Biochemist: What is the target, and where does the binder sit?

Structural biologist: It is a ricin B lectin domain-containing protein from Amycolatopsis. A 74-residue minibinder covers a patch of its strands and loops. Every structure and binding outcome here is computed rather than measured.

Biochemist: The target sequence is: MATLCSAALVAGLLTAQPASAAIESPIVSALNGQCLDAHGNGAKVTPNGAPAIQWPCHGDTNQLWHFSQDFNRENTFRLQVGSGNSKCLDVPGKSSAAGAELHLWDCQSDSGGSQLWQFRHIRSENGWHYHYIQNIRSGKCLDIPGGSVRSGVQLIQWPCSLAARNQVWRNRA

The starting binder is: DDEDNIYYTVLRKGDKEFEIWANVKTGTAIVLVVDRAKKSFLPNSKKMTFEELAEYIKKEAGITKPVPFRKYKR

Predicted structure:
């Protein structure tokens, strides 16, 4: 009856320090090819409240998102940037409002799901993986307001729609 | 689902890393696999029971001995 993993866990903690899996990727709009970007965040400091925007992809650390797996939900991550990956993509005030503008905030283990994003796979094509990115707390999707192609537009959460091309995001395979 | 019941580890087999989050209260785990040789990431983690986990890591990593875990701390 006891599983191998259960027996090991009951036997107590081990002192060996496991290495974490390093998972970092740009997150690219399938609508217009721009990147999810933590505005003004350079490698040193991302201030709390920094806007999450779309911006032409340039490969710097403010567009290179660390995926931190949630311990309880499949395909669900904190999306982290900043020094020591200390800032998370966040919905201000844990809002469930459609159109709430997104920002970066200190990563919190008990955010009520406002800093947790579920990647809902659509397809893989020509070396890319395509997803909707759904906020756990609000159930709303990462969205480019109005389908804008303008650089610097702050991103929002909006009710998820299978027809919404401005809610489709991709990573290179 | 209770943070006091969460343990984690990272196992390696070749270029694959298996990040495992175990919940001892429910007897289930989340497994995320990263293949560093491919330099790509498909966000595709899976939830499984401890029995499924034991068979999974035996098949995918060749590990049949008890696996060391660390207690999760916020």
């Amino acid at each position: 009856m006891a599983t191998l993993c259960s027996a090991a866990l009951v036997a107590g903690l081990l002192t060996a320090q496991p290495a974490s899996a390093a998972i970092e990727s740009p997150i690219v709009s399938a609508l217009n090819g721009q990147c999810l970007d933590a505005h003004g965040n350079g490698a040193k400091v991302t201030p709390n409240g920094a806007p999450a925007i779309q911006w032409p992809c340039h490969g710097d650390t403010n567009q290179l998102w660390h995926f931190s797996q949630d311990f309880n939900r499949e395909n669900t991550f904190r999306l982290q940037v900043g020094s020591g990956n200390s800032k998370c993509l966040d919905v201000p005030g844990k809002s469930s409002a459609a159109g709430a503008e997104l920002h970066l905030w200190d990563c919190q283990s008990d955010s009520g799901g406002s800093q947790l994003w579920q990647f809902r796979h659509i397809r893989s094509e020509n070396g890319w993986h395509y997803h909707y990115i759904q906020n756990i707390r609000s159930g709303k999707c990462l969205d480019i307001p109005g389908g804008s192609v303008r650089s610097g537009v702050q991103l929002i959460q909006w009710p998820c729609s299978l027809a919404a091309r401005n809610q489709v995001w991709r990573n290179r395979a | 689902d209770d943070e006091d019941n969460i343990y984690y580890t990272v196992l390696r087999k070749g270029d694959k890393e298996f990040e495992i989050w175990a919940n001892v209260k429910t007897g289930t785990a989340i497994v995320l696999v990263v293949d560093r040789a491919k330099k790509s990431f498909l966000p595709n983690s899976k939830k499984m029971t401890f029995e499924e986990l034991a068979e999974y890591i035996k098949k995918e990593a060749g590990i049949t001995k008890p696996v060391p875990f660390r207690k999760y701390k916020r």

With binder tryptophan 21 to tyrosine, lysine 38 to glutamate and serine 40 to glycine, does the variant retain less affinity than the start?

Structural biologist: No, it is predicted to hold more, and becomes the incumbent, the design we build on. Tyr21 keeps target Phe71 and adds Gln69, while binder Asn23 gains a hydrogen bond to target Asn72. Glu38 and Gly40 only graze the target's C-terminus, so the strand contacts may matter more.

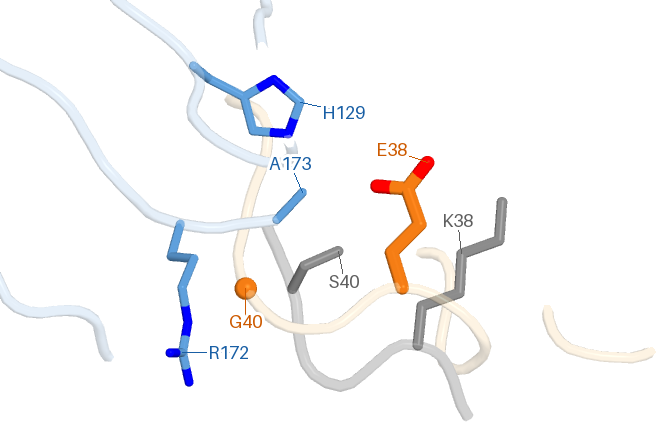
Serine 40 to glycine and lysine 38 to glutamate near target His129, Arg172 and Ala173, with old side chains gray, new ones orange and target residues blue. Here and below, any dashes link polar atoms that lie close in one sampled model; only those that persist from model to model count as bonds in the text.

Biochemist: If we change asparagine 44 to glutamine, glutamate 51 to lysine and lysine 73 to arginine, do we lose affinity?

Structural biologist: No, predicted affinity rises greatly, and all three carry forward. The longer Gln44 trades a hydrogen bond with target Asn75 for one to the Phe119 backbone and rests against His121. Arg73's backbone bonds to target Gln17, while Lys51 makes no lasting contact. Either new attachment could contribute.

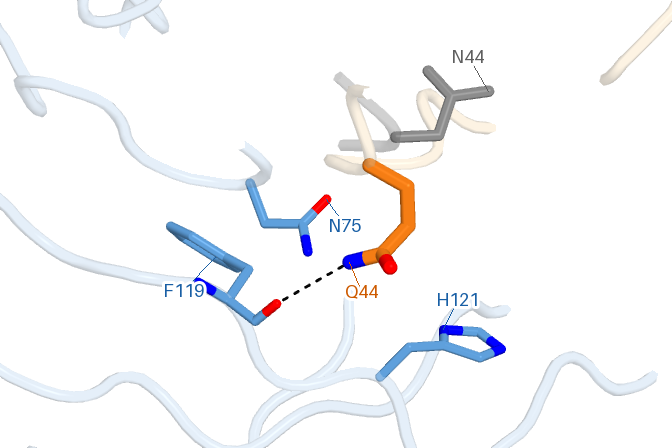
Asparagine 44 to glutamine, with target Asn75, Phe119 and His121.

Biochemist: Would isoleucine 30 to threonine, phenylalanine 41 to glutamate and phenylalanine 50 to methionine make binding weaker or stronger?

Structural biologist: Far weaker, the prediction suggests, with no reliable placement. In the incumbent, Ile30 lies against the target's Asn72 loop, and Phe41 against target Ile23, Phe67 and Phe77. Polar replacements probably spoil that packing.

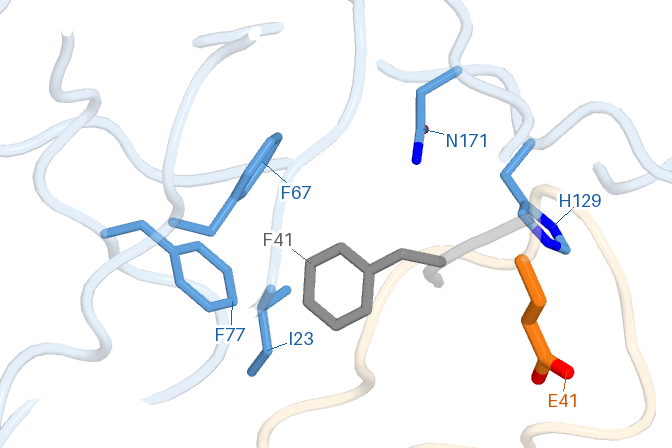
Phenylalanine 41 to glutamate, overlaid on the earlier pose beside target Ile23, Phe67 and Phe77.

Biochemist: Does the variant with glutamate 19 to phenylalanine, lysine 39 to glutamate and proline 43 to methionine retain less affinity?

Structural biologist: No, it is modelled to hold more and becomes the incumbent. Phe19 exchanges a hydrogen bond to target Ser20 for nonpolar contact with Ala21 and Ile23. Glu39 adds a backbone bond to target Gly127 and leans on Trp128. Met43 keeps target Phe67, Phe77 and Phe119, reaches Asn171 and bonds through its backbone to His131, plausibly using the amide hydrogen that proline lacks.

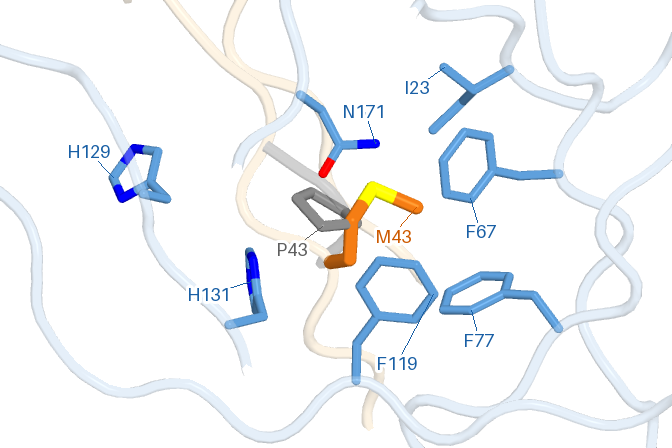
Proline 43 to methionine among target Phe67, Phe77, Phe119 and His131.

Biochemist: If we change phenylalanine 19 to tyrosine, glutamate 39 to isoleucine and arginine 70 to glutamate, does affinity fall?

Structural biologist: No, predicted affinity is roughly kept, though the pose shifts, and the incumbent stays. Tyr19 still meets target Ile23, and Ile39 retains target Trp128 and Ala173. Glu70 lets go of target Leu14 and Gln17, suggesting those contacts are dispensable.

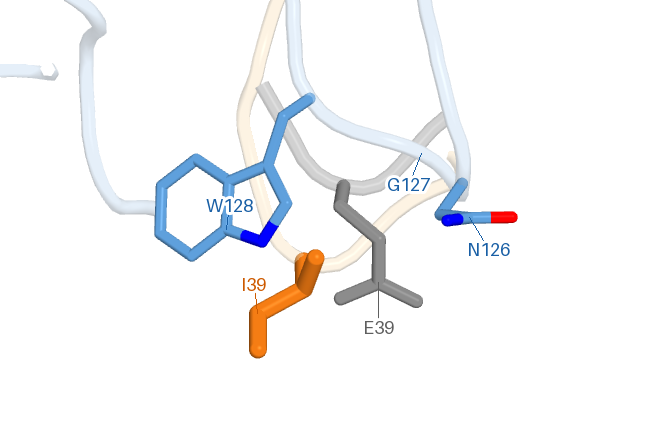
Glutamate 39 to isoleucine, with target Asn126, Gly127 and Trp128.

Biochemist: Would isoleucine 30 to leucine, glutamate 39 to methionine and methionine 43 to tryptophan weaken or strengthen binding?

Structural biologist: Weaken it greatly, by prediction, leaving no dependable pose. Tryptophan may be too bulky for the target's phenylalanine cluster, and leucine's different branching may fit poorly against target Phe71 and Asn72.

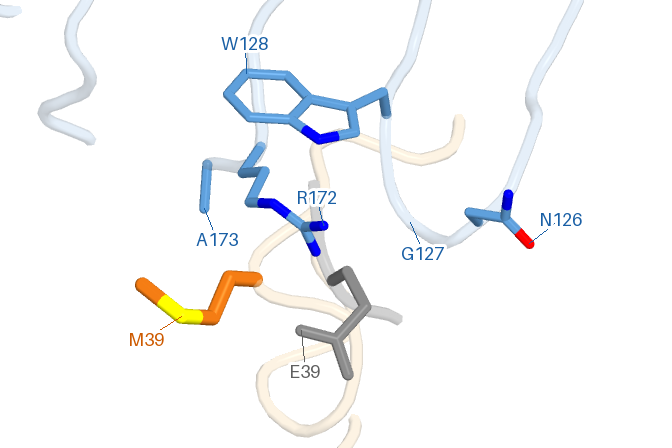
Glutamate 39 to methionine, with target Gly127, Trp128 and Ala173.

Biochemist: Does the variant with glycine 40 to aspartate, lysine 46 to proline and lysine 47 to arginine retain less affinity?

Structural biologist: Yes, far less is predicted, and its placement is uncertain. Binder Gly40 and Lys47 make backbone bonds to target Gly127 and Glu74, respectively. Aspartate may restrict the binder's loop, and proline may distort its strand.

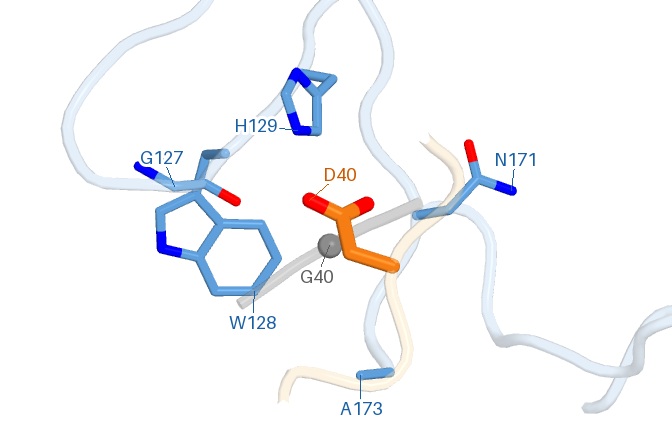
Glycine 40 to aspartate, overlaid on the earlier pose near target Gly127 and His129.

Biochemist: If we change valine 34 to isoleucine, arginine 70 to serine and arginine 74 to glutamate, do we lose affinity?

Structural biologist: Yes, computed affinity falls steeply, with no settled pose. Ile34 might crowd target Ile23, but the contacts explain little: binder Arg70 seems dispensable, and Glu74 should relieve repulsion from target Arg78.

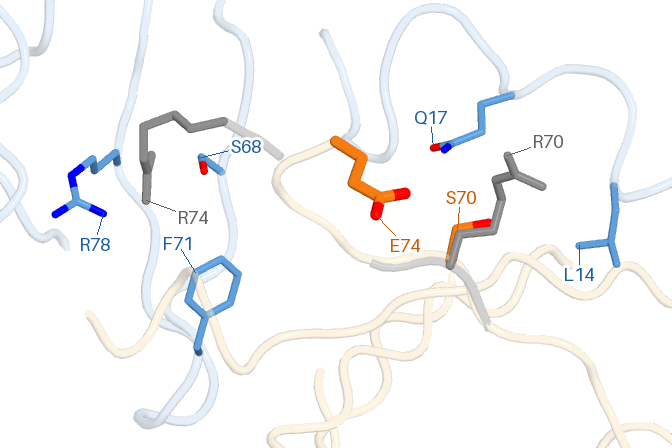
Arginine 70 to serine and arginine 74 to glutamate, overlaid on the earlier pose with target Leu14, Gln17 and Arg78.

Biochemist: Would phenylalanine 19 to leucine, tyrosine 21 to tryptophan and glutamate 38 to methionine make binding weaker or stronger?

Structural biologist: Much weaker, as modelled. Trp21 keeps the same partners, but Leu19 loses target Ala21, and Met38 loses glutamate's hydrogen bond to target His129. Neighboring backbone bonds to target Gly127 and Ala173 also go, so Glu38 may steady the binder's loop.

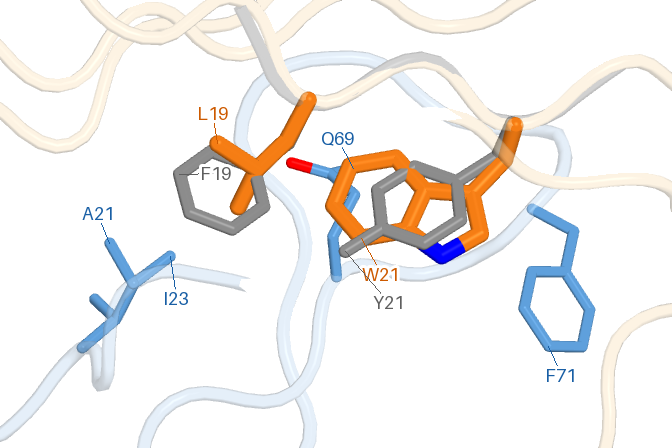
Tyrosine 21 to tryptophan and phenylalanine 19 to leucine near target Ala21, Ile23, Gln69 and Phe71, with the old binder overlaid on the new pose.

Biochemist: Does the variant with asparagine 23 to isoleucine, isoleucine 30 to valine and lysine 65 to arginine retain less affinity?

Structural biologist: Yes, it is expected to retain less, in a shifted pose. Ile23 touches target Phe71 but cannot keep the hydrogen bond to Asn72, and the shorter Val30 loses target Asn72 and Arg73. Arg65 has no stable partner. A looser hold on that target loop is the likely cost.

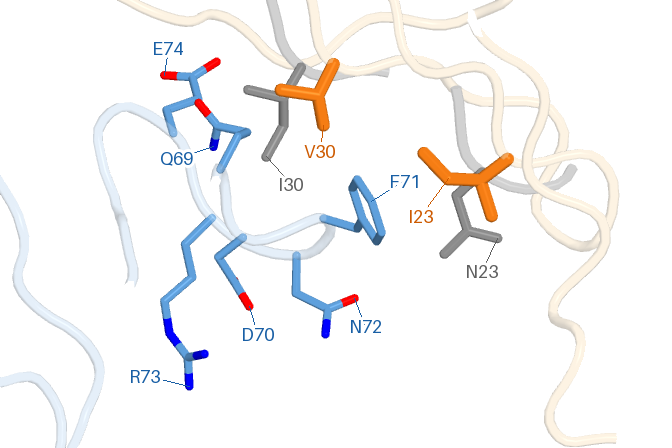
Isoleucine 30 to valine and asparagine 23 to isoleucine, with target Gln69 through Glu74.

Biochemist: If we change isoleucine 30 to tyrosine, glutamate 39 to aspartate and arginine 74 to lysine, do we lose affinity?

Structural biologist: Yes, predicted affinity drops sharply, and no trustworthy pose emerges. Asp39 and Lys74 preserve charge, so suspicion falls on Tyr30, whose ring may not fit against the target's Asn72 loop.

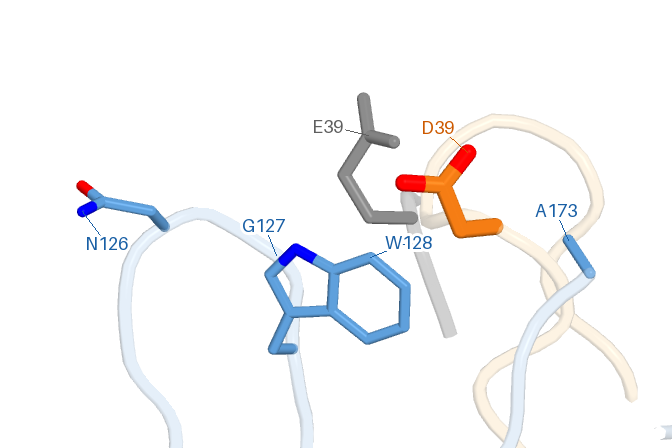
Glutamate 39 to aspartate, overlaid on the earlier pose beside target Gly127, Trp128 and Ala173.

Biochemist: Would phenylalanine 19 to alanine, phenylalanine 41 to valine and glutamine 44 to glutamate weaken or strengthen binding?

Structural biologist: Weaken it severely, the prediction says, without a clear placement. Both rings cover target Ile23 in the incumbent, and smaller side chains probably leave it exposed. Glutamate also cannot donate a hydrogen bond to the target's Phe119 backbone as glutamine can.

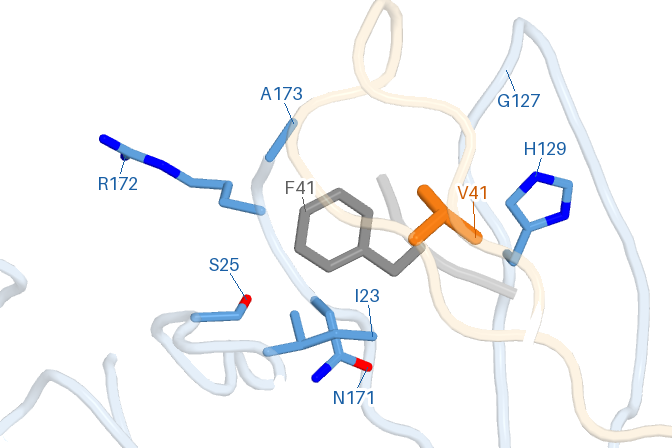
Phenylalanine 41 to valine, overlaid on the earlier pose near target Ile23, Ser25 and Ala173.

Biochemist: Does the variant with tyrosine 21 to aspartate, phenylalanine 41 to serine and glutamine 44 to serine retain less affinity?

Structural biologist: Yes, far less in the model, and the binder moves. Asp21 loses target Gln69, Ser41 loses target Ile23 and Ser25, and Ser44 loses target Phe119 and His121. These small polar side chains apparently lack the reach.

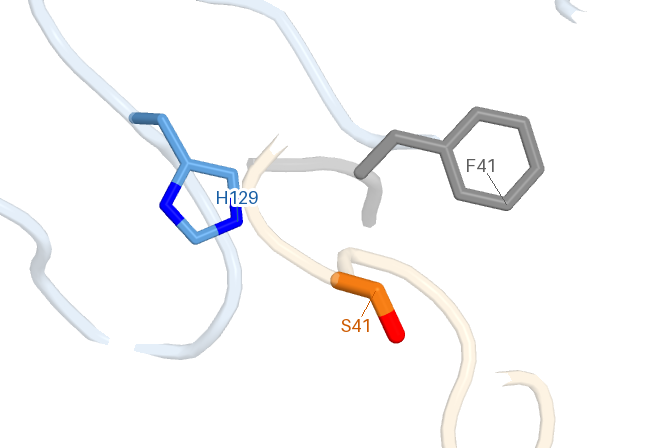
Phenylalanine 41 to serine near target His129, with the old binder overlaid on the new pose.

Biochemist: If we change glutamate 39 to proline, methionine 43 to glutamine and tyrosine 72 to phenylalanine, does affinity fall?

Structural biologist: Yes, the computed loss is large and the pose unresolved. Gln43 would put a polar amide among the target's phenylalanines, and Pro39 may disrupt backbone pairing with target Gly127 and Ala173. Phe72 keeps a ring for target Phe71 and seems less suspect.

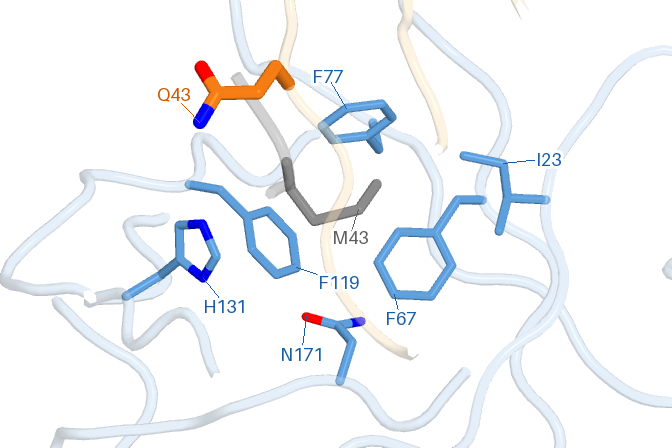
Methionine 43 to glutamine, overlaid on the earlier pose among target Phe67, Phe77 and Phe119.

Biochemist: Would phenylalanine 19 to isoleucine, tyrosine 21 to leucine and leucine 32 to arginine make binding weaker or stronger?

Structural biologist: Far weaker, by prediction, with a displaced pose. Leu21 keeps target Gln69 and Phe71, but Ile19 disengages, and Arg32 loses target Ile23 while staying against Phe77. Its charge probably suits that nonpolar patch poorly.

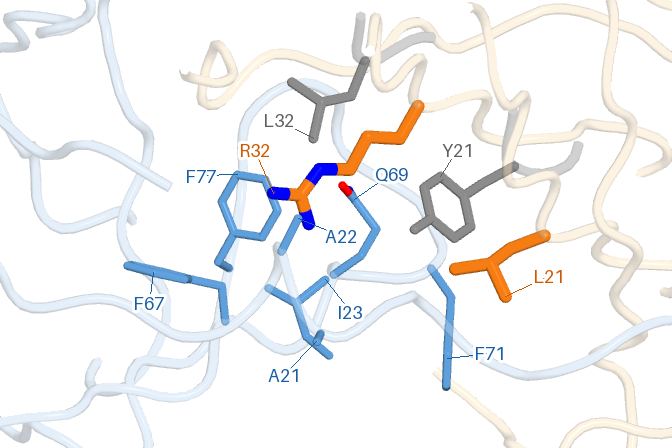
Leucine 32 to arginine and tyrosine 21 to leucine, with target Ile23, Gln69, Phe71 and Phe77.

Biochemist: Which design comes out best overall?

Structural biologist: The fourth variant, predicted to bind far better than the start. It carries Phe19, Tyr21, Glu38, Glu39, Gly40, Met43, Gln44, Lys51 and Arg73: DDEDNIYYTVLRKGDKEFFIYANVKTGTAIVLVVDRAEEGFLMQSKKMTFKELAEYIKKEAGITKPVPFRKYRR

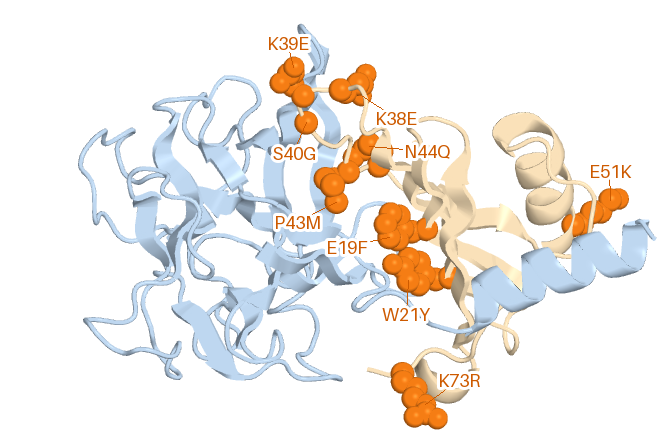
The final complex, with the target pale blue, the binder pale orange and side chains that differ from the start as orange spheres.

Biochemist: What does this target want from a binder?

Structural biologist: The substitutions come in groups, so individual roles are inferred. The predictions favor nonpolar cover for target Ile23 from binder Phe19, Leu32, Val34 and Phe41, and a flexible hydrophobic Met43 in the target's phenylalanine cluster. Binder Tyr21, Asn23 and Ile30 hold the target's Gln69 to Arg73 stretch. Binder Glu38 and Gln44 supply side-chain hydrogen bonds, while Glu39 and Gly40 pair through their backbones.

Tyrosine at binder position 19, isoleucine at 39 and glutamate at 70 appear tolerated. The predictions argue against replacing Ile30, shrinking the rings at 19 and 41, putting charged or polar groups at 32, 41 or 43, overfilling 43, and introducing proline where the backbone lines the target.